Nanobody edits against a four helix bundle protein from Gemmatimonas

The target, a four helix bundle protein from Gemmatimonas: MQDPANIQAWHRAIELAVRVHRITRSIRRAEAPGLASQLRRAVGSIPTNIAEGVGQPTAADCARFLSYAISSAFEVESHLVLAEKLGLRLPGIGDAIDETRQVRRMTYGLRQHFVRKAADEKAAAKGKEASRPSDLPPPP

The starting binder, a nanobody (VHH): QVQLQESGGGLVQAGGSLRLSCVASGRISDSATNVWFRQAPGKERKFVAAIYDDYTIYAESVKGRFTISRDNAKNTVHLQMNSLKPEDTAVYYCHSYPRKTRRSYWGKGTQVTVSS

Predicted structure:
């Protein structure tokens, strides 16, 4: 049984979520109120939206959920960069930023696959409407 | 090389419970993600629940009813399914994704049937 690209992107997103959760344990509430909880929410949304997307009945809805996952990945990156600029000295944060970017890029590629598939589904539906029996020659 | 075998499926009345188990024949490290998927007749295989380290994630349709757990000493992953509905009827597949190899391993599946 083959491992489709959505499984790989999703697994990397789960691994990233664990990595980021571990980093947030080093963020003291007094130093950055709310940052740890915002990071945990945002990073958890990445694998959640990938999983919901690939289960959708249409390719267009798949792409929509993958766009949500991409937005969550940008939010994670923004929070991690903020943590760096605040001087919080979080071990592994550079690797987490790099992995967030890699997961975002993988998810974007997957989204583009479903954008193309959605265009094919739309073209097929329009072709079927244009090929109604009154427009077709009789079969041989 | 890892082989996975599911067990614990069966026929159950709506509202009932089942506990699925997935035993691995090869070593699965702590860095593996373990997942349950399900496939209803004529439908695509869908995500149910995953566990990696202490992190768990659930499909929205099963949150609050299903619990995934892992016993590393026994190389076993469990899915506790409570408040079962006819919509939960499917073949349930165990999946393992070790980080070191990044290869997918799949079980053969176990049937769960929930009657009205």
């Amino acid at each position: 049984m083959q491992d489709p690209a959505n499984i790989q992107a999703w697994h990397r997103a789960i691994e990233l979520a664990v990595r980021v959760h571990r980093i947030t344990r080093s963020i003291r509430r007094a130093e950055a109120p709310g940052l740890a909880s915002q990071l945990r929410r945002a990073v958890g949304s990445i694998p959640t939206n990938i999983a919901e997307g690939v289960g959708q009945p249409t390719a267009a809805d798949c792409a929509r959920f993958l766009s949500y996952a991409i937005s969550s990945a940008f939010e994670v990156e923004s929070h991690l960069v903020l943590a760096e600029k605040l001087g919080l000295r979080l071990p592994g944060i550079g690797d987490a930023i790099d992995e967030t970017r890699q997961v975002r890029r993988m998810t974007y590629g997957l989204r583009q696959h479903f954008v193309r598939k959605a265009a094919d589904e739309k073209a097929a539906a329009k072709g079927k409407e244009a090929s109604r029996p009154s427009d077709l020659p009789p079969p041989p | 090389q890892v082989q996975l075998q599911e067990s614990g499926g069966g026929l159950v009345q709506a509202g009932g419970s089942l506990r699925l188990s997935c035993v691995a024949s090869g070593r699965i490290s702590d860095s593996a993600t373990n997942v349950w998927f399900r496939q209803a007749p004529g439908k695509e295989r869908k995500f149910v629940a995953a566990i990696y380290d202490d992190y768990t994630i659930y499909a929205e349709s099963v949150k609050g009813r299903f619990t995934i757990s892992r016993d590393n000493a026994k190389n076993t992953v469990h899915l506790q399914m409570n408040s079962l509905k006819p919509e939960d009827t499917a073949v349930y597949y165990c999946h393992s994704y070790p980080r070191k190899t990044r290869r997918s391993y799949w079980g053969k599946g176990t049937q769960v049937t929930v009657s009205s």

The site is mostly helical. Target Trp10, Ile14, Val18 and Pro47 offer a hydrophobic surface, bordered by His11, Glu15 and several arginines. Numbering runs sequentially along each chain and follows no antibody scheme. All structures and effects described here are model predictions, untested by experiment.

Each mutant is compared with the parent sequence, meaning the best design so far, and edits are always in the binder.

The first mutant is Tyr52→His/His95→Trp. Tyr52 in CDR2 lies against target Ile14, Glu15 and Val18, while His95 in CDR3 hydrogen-bonds to target His11. Predicted affinity falls. No reliable pose emerges, but tryptophan may be too bulky to preserve that hydrogen bond.

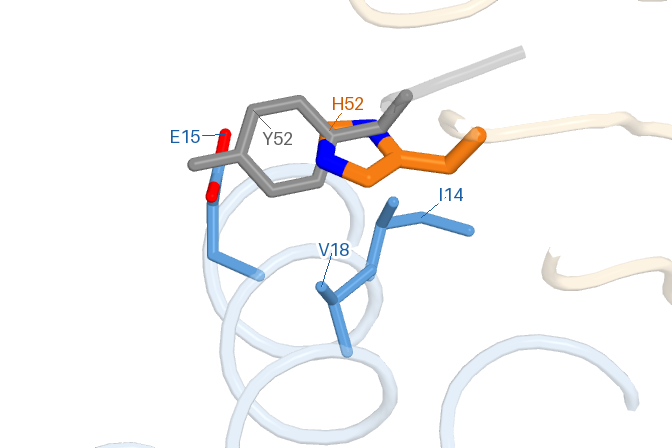
Tyr52→His beside target Ile14, Glu15 and Val18, with the old side chain gray, the new one orange and target residues blue. Only one of the repeated predictions is pictured each time, with dashes for its possible hydrogen bonds; the text counts only contacts that most of the models share.

Ala32→Arg/Tyr52→Leu changes the same tyrosine and a CDR1 alanine with no steady target contact. The pair is predicted to weaken binding greatly. With the complex uncertain, the cost of a long, charged arginine cannot be separated from any effect of leucine.

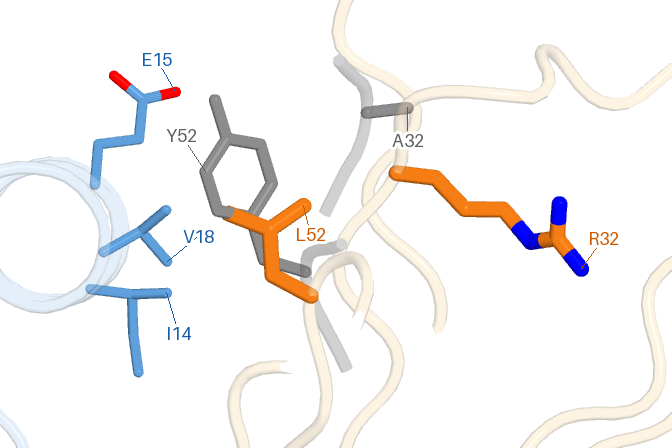
Ala32→Arg/Tyr52→Leu with target Ile14, Glu15 and Val18.

Tyr52→Asn/Asp53→Asn takes in the neighboring CDR2 aspartate, which forms a salt bridge with target Arg22. Predicted affinity falls sharply, and the binder's placement is unclear. Plausibly, the small polar amides supply neither hydrophobic cover nor a charge to pair with the arginine.

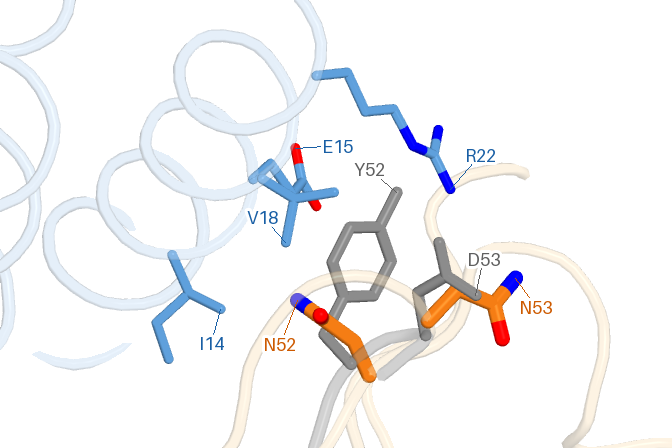
Tyr52→Asn/Asp53→Asn laid onto the parent pose, with target Ile14, Glu15, Val18 and Arg22.

In CDR3, Tyr97→Phe/Arg102→Ser replaces a ring resting on target His11 and an arginine that pairs with target Glu15 but sits near the like-charged Arg12. Predicted affinity falls. The new contacts are unresolved; losing the hydroxyl, the salt bridge or both could matter.

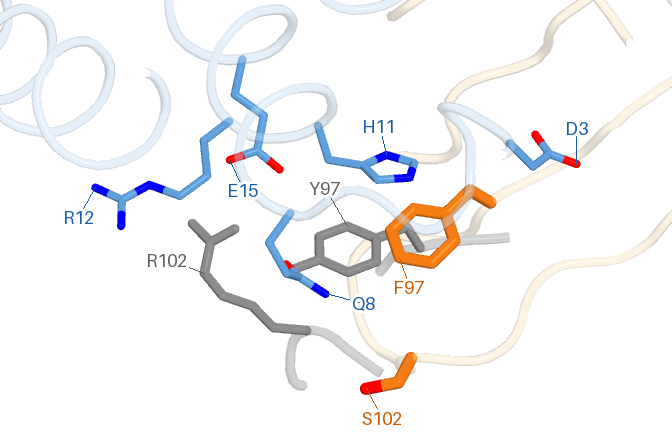
Tyr97→Phe/Arg102→Ser with target His11, Arg12 and Glu15.

Tyr52→Phe/Tyr97→Arg alters the rings that cover the target helix from His11 to Val18. This is predicted to weaken binding and gives no dependable pose. A flexible arginine may be a poor substitute for a flat ring against the histidine.

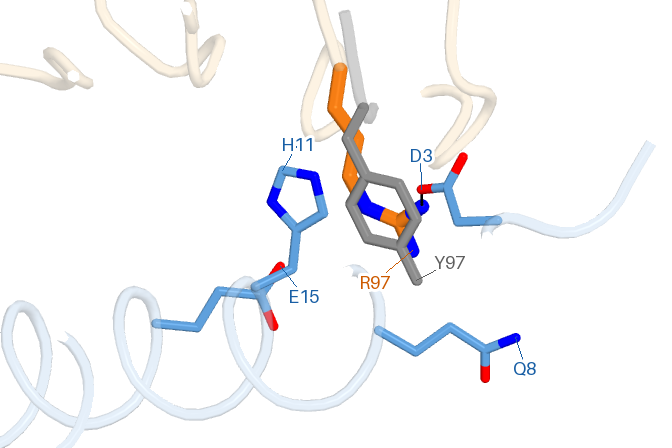
Tyr97→Arg with target Gln8, His11 and Glu15.

Tyr52→Phe/Tyr55→Arg places the arginine in CDR2, where Tyr55 touches target Ala17, Val18 and His21. The fall in predicted affinity is large. Although the geometry is uncertain, a charge probably suits this largely nonpolar patch badly.

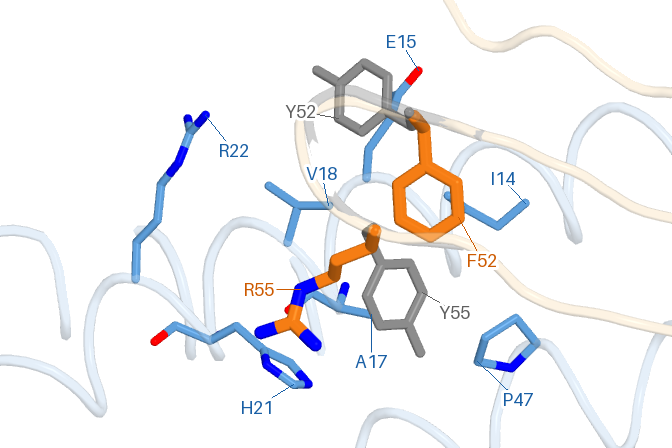
Tyr52→Phe/Tyr55→Arg laid onto the parent pose, with target Ile14, Ala17, Val18 and His21.

Tyr97→Ser/Arg99→Pro removes the ring on target His11 and a CDR3 arginine that lies against target Glu15, close to Arg19. Predicted affinity falls steeply, with no settled pose. Serine offers little packing surface, and proline may distort the loop.

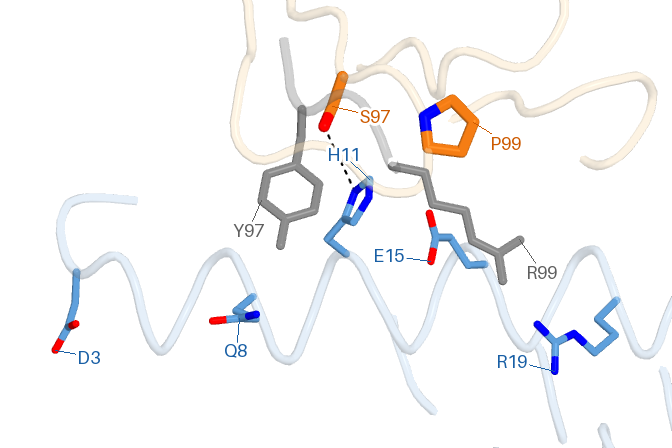
Tyr97→Ser/Arg99→Pro with target His11, Glu15 and Arg19.

Asp53→Trp/Ser104→His changes the partner of target Arg22 and a CDR3 serine that only grazes target Ile7. The mutant is predicted to bind much more weakly and cannot be placed reliably. As with asparagine at 53, the missing negative charge is a likely contributor.

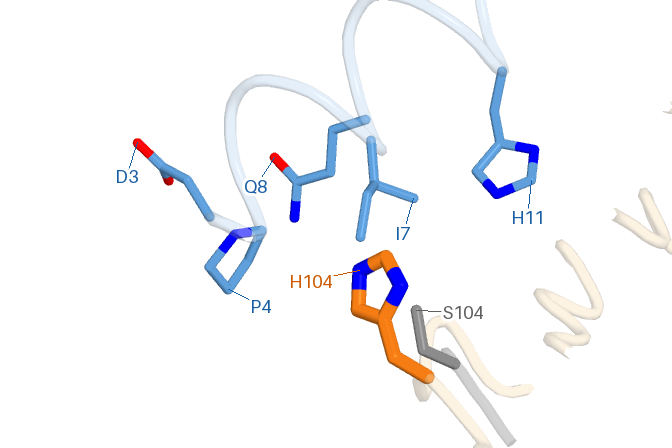
Ser104→His with target Pro4, Ile7 and Gln8.

Ser31→Tyr/Ile57→Met replaces a CDR1 serine without a steady partner and a CDR2 isoleucine touching target Pro47 and Thr48. Predicted affinity rises, and this mutant becomes the parent sequence. Met57 keeps those contacts and also reaches target Trp10, while Tyr31 makes no lasting contact. Methionine's longer, flexible chain may fill the space between the helices better, though neither edit is tested alone.

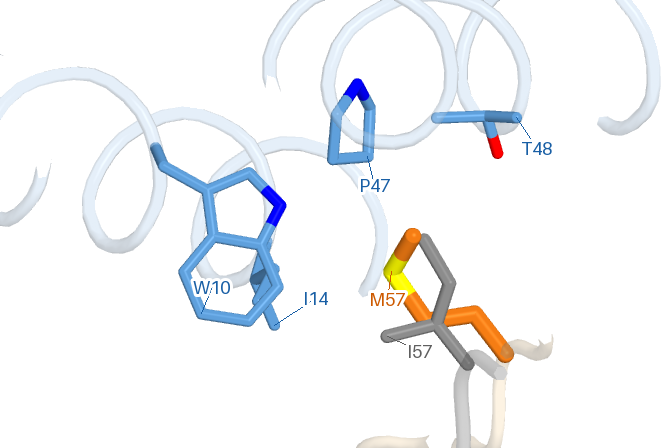
Ile57→Met with target Trp10, Ile14, Pro47 and Thr48.

Val35→Leu/Ala50→Val enlarges small CDR1 and CDR2 residues, both against target Trp10 in the starting design. This is predicted to weaken binding severely. No trustworthy pose results, but the space around the tryptophan may be too tight for extra bulk.

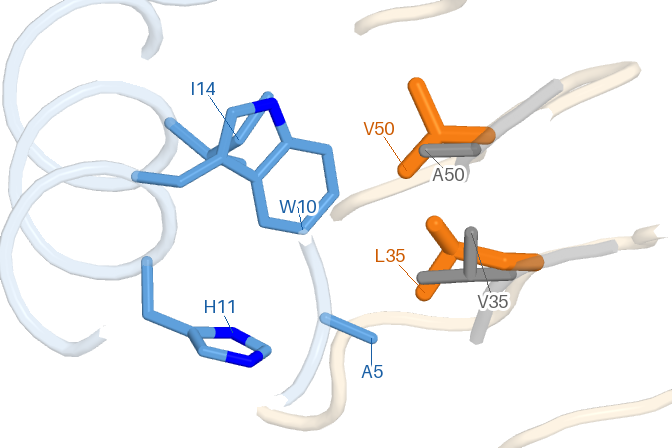
Val35→Leu/Ala50→Val with target Trp10, His11 and Ile14.

Tyr52→His/His95→Asn revisits the ring over target Ile14, Glu15 and Val18 and the hydrogen bond to target His11. Predicted affinity falls. His52 keeps Ile14 and Val18 but loses Glu15, Asn95 has no steady partner, and binder Phe37 loses contact with target Trp10. The shorter side chains probably cannot span the same gaps.

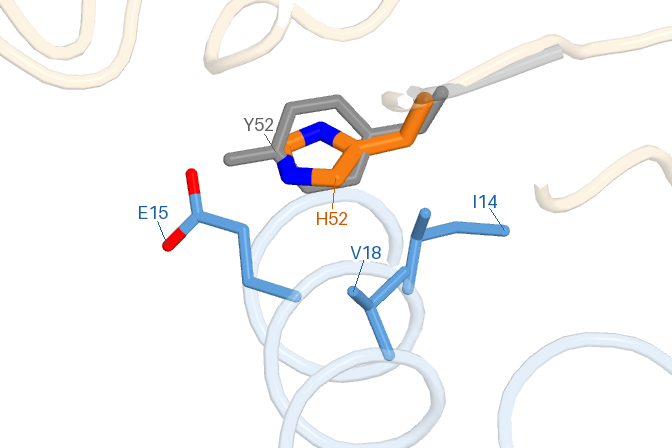
Tyr52→His with target Ile14, Glu15 and Val18.

Val35→Leu/Tyr55→Phe alters the valine on target Trp10 and the ring on target Ala17, Val18 and His21. Predicted affinity drops far below that of the parent sequence, and the contacts are undefined. Crowding by Leu35 would fit both mutants carrying it, although the Tyr55 hydroxyl may also count.

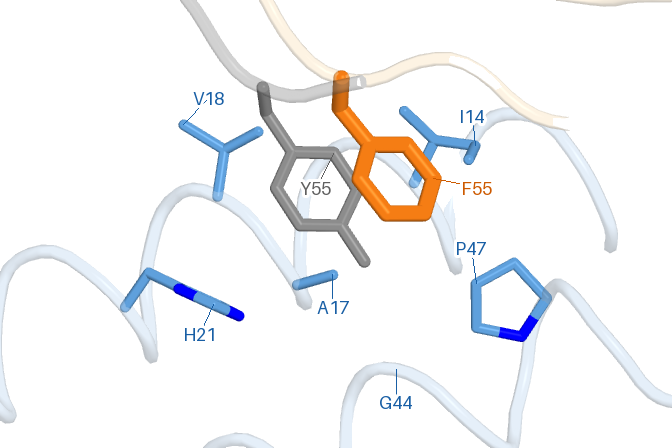
Tyr55→Phe with target Ala17, Val18 and His21.

Tyr52→Phe/Met57→Leu removes the hydroxyl from the ring on target Ile14, Glu15 and Val18 and shortens the residue spanning target Trp10, Pro47 and Thr48. The edits are predicted to weaken binding. Phe52 retains the tyrosine's contacts, whereas Leu57 touches only Pro47, which suggests that reach matters at 57.

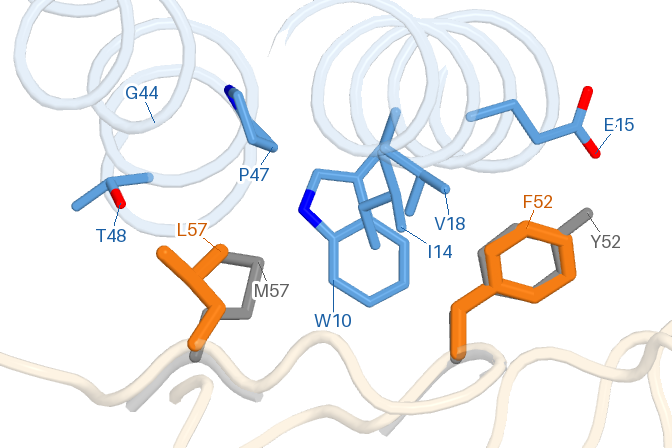
Tyr52→Phe/Met57→Leu with target Trp10, Ile14, Val18, Pro47 and Thr48.

Next comes Tyr97→Phe/Arg102→Leu. In the current parent sequence, Tyr97 touches target Ile7 and His11, and Arg102 pairs with target Glu15. Predicted affinity falls heavily, leaving no clear pose. The polar edge of the site may be poorly served by purely hydrophobic replacements.

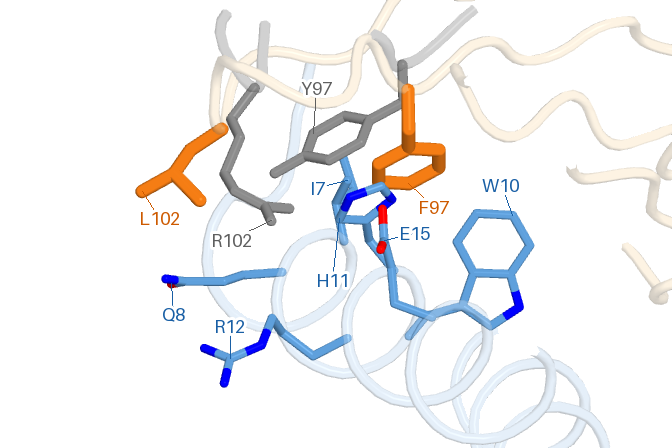
Tyr97→Phe/Arg102→Leu with target Ile7, His11, Arg12 and Glu15.

Thr33→Leu/Tyr97→Asn changes that same tyrosine and a CDR1 threonine nestled against target His11 and Ile14. Much weaker binding is predicted. The arrangement is uncertain, but adding bulk at one position and removing a ring at the other could spoil the fit around His11.

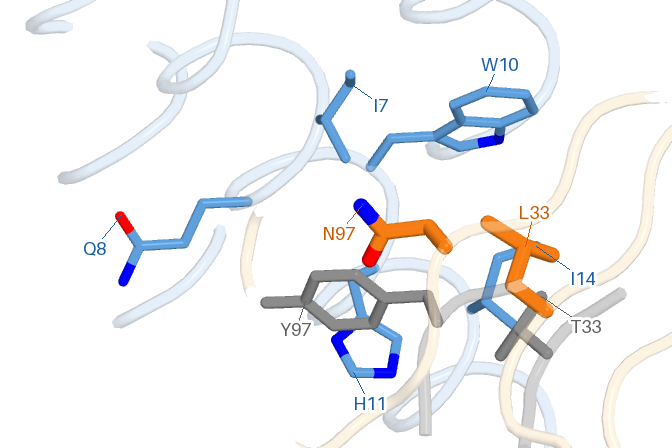
Thr33→Leu/Tyr97→Asn with target Ile7, His11 and Ile14.

Tyr97→Leu/Arg102→Asn again replaces the ring on target Ile7 and His11 and the partner of target Glu15. Predicted affinity falls sharply, without a reliable complex. Leucine may not reproduce the ring's packing, and nothing obvious compensates for the salt bridge.

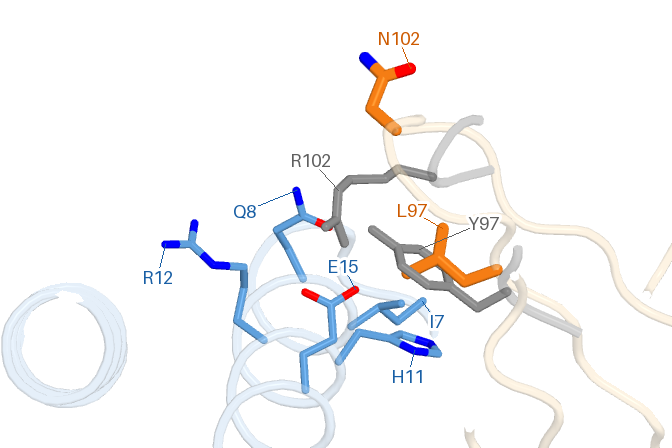
Tyr97→Leu/Arg102→Asn with target Ile7, His11 and Glu15.

Tyr52→Leu/Met57→Asp edits the residues lying on target Ile14, Glu15 and Val18 and on target Trp10, Pro47 and Thr48, respectively. It is predicted to weaken binding greatly. The new contacts are unknown, but burying a short carboxylate beside tryptophan and proline is likely to be costly.

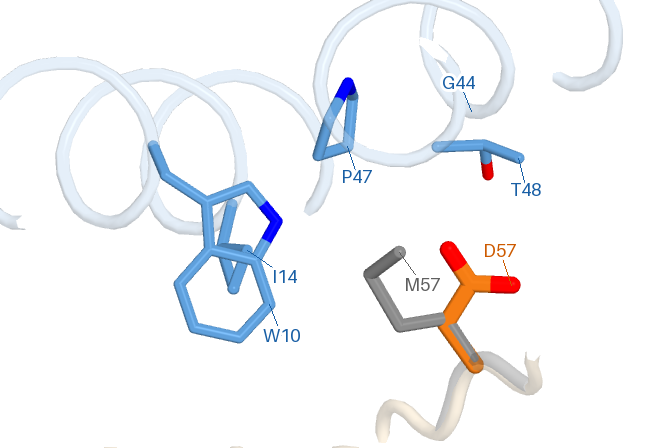
Met57→Asp laid onto the parent pose, with target Trp10, Pro47 and Thr48.

Tyr52→Leu/Arg99→Tyr combines the same edit at 52 with replacement of the arginine lying against target Glu15. Predicted affinity rises greatly, and both edits are kept. Leu52 preserves the contacts with target Ile14, Glu15 and Val18. Tyr99 rests against target His11 and Glu15 and hydrogen-bonds to the His11 backbone. Binder Tyr31 now touches and hydrogen-bonds to Glu15, while binder Arg102 loses its salt bridge. This new network plausibly explains the gain, though the edits are not separated. The result also suggests that the earlier Leu52 mutants suffered from their accompanying edits.

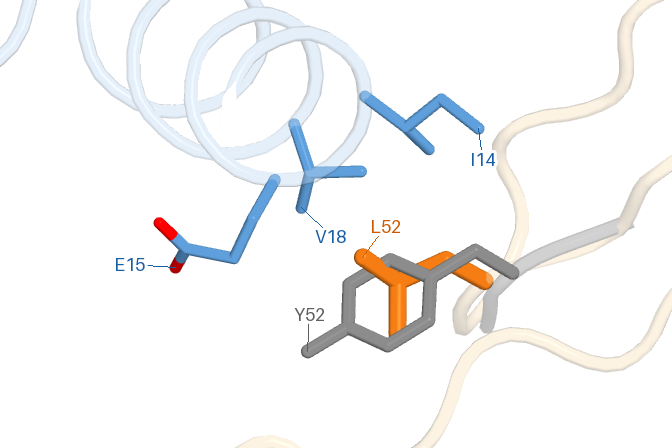
Tyr52→Leu with target Ile14, Glu15 and Val18.

The best design overall carries Ser31→Tyr/Tyr52→Leu/Ile57→Met/Arg99→Tyr. Its interface is modelled with confidence, and its predicted affinity is far above that of the start.

Its sequence: QVQLQESGGGLVQAGGSLRLSCVASGRISDYATNVWFRQAPGKERKFVAAILDDYTMYAESVKGRFTISRDNAKNTVHLQMNSLKPEDTAVYYCHSYPYKTRRSYWGKGTQVTVSS

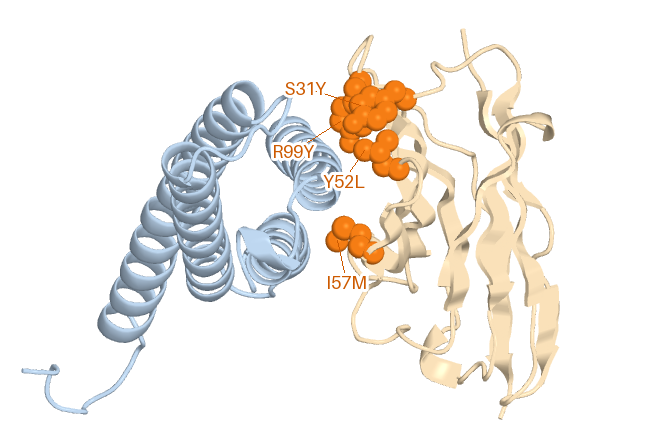
The final complex, with the target pale blue, the binder pale orange and side chains that differ from the start as orange spheres.

Against this target, the predictions favor closely fitted hydrophobic cover. Target Trp10 is met by a compact Val35, framework Phe37 and Phe47, and a long, flexible Met57. Further along the helix, binder position 52 needs enough nonpolar surface for target Ile14 and Val18 but need not be aromatic, and binder Tyr55 covers target Ala17, Val18 and His21.

At the polar edge, the predictions favor binder Thr33, His95 and Tyr97 around target His11, with tyrosines at 31 and 99 that both pack and hydrogen-bond. Acidic binder residues Asp53 and Asp54 pair with target Arg22 and Arg25. Since all the evidence comes from paired edits, the cautions are inferences: avoid extra bulk at 33, 35 and 50, charge at 55 or 57, small polar residues at 52, and loss of Asp53, His95 or Tyr97.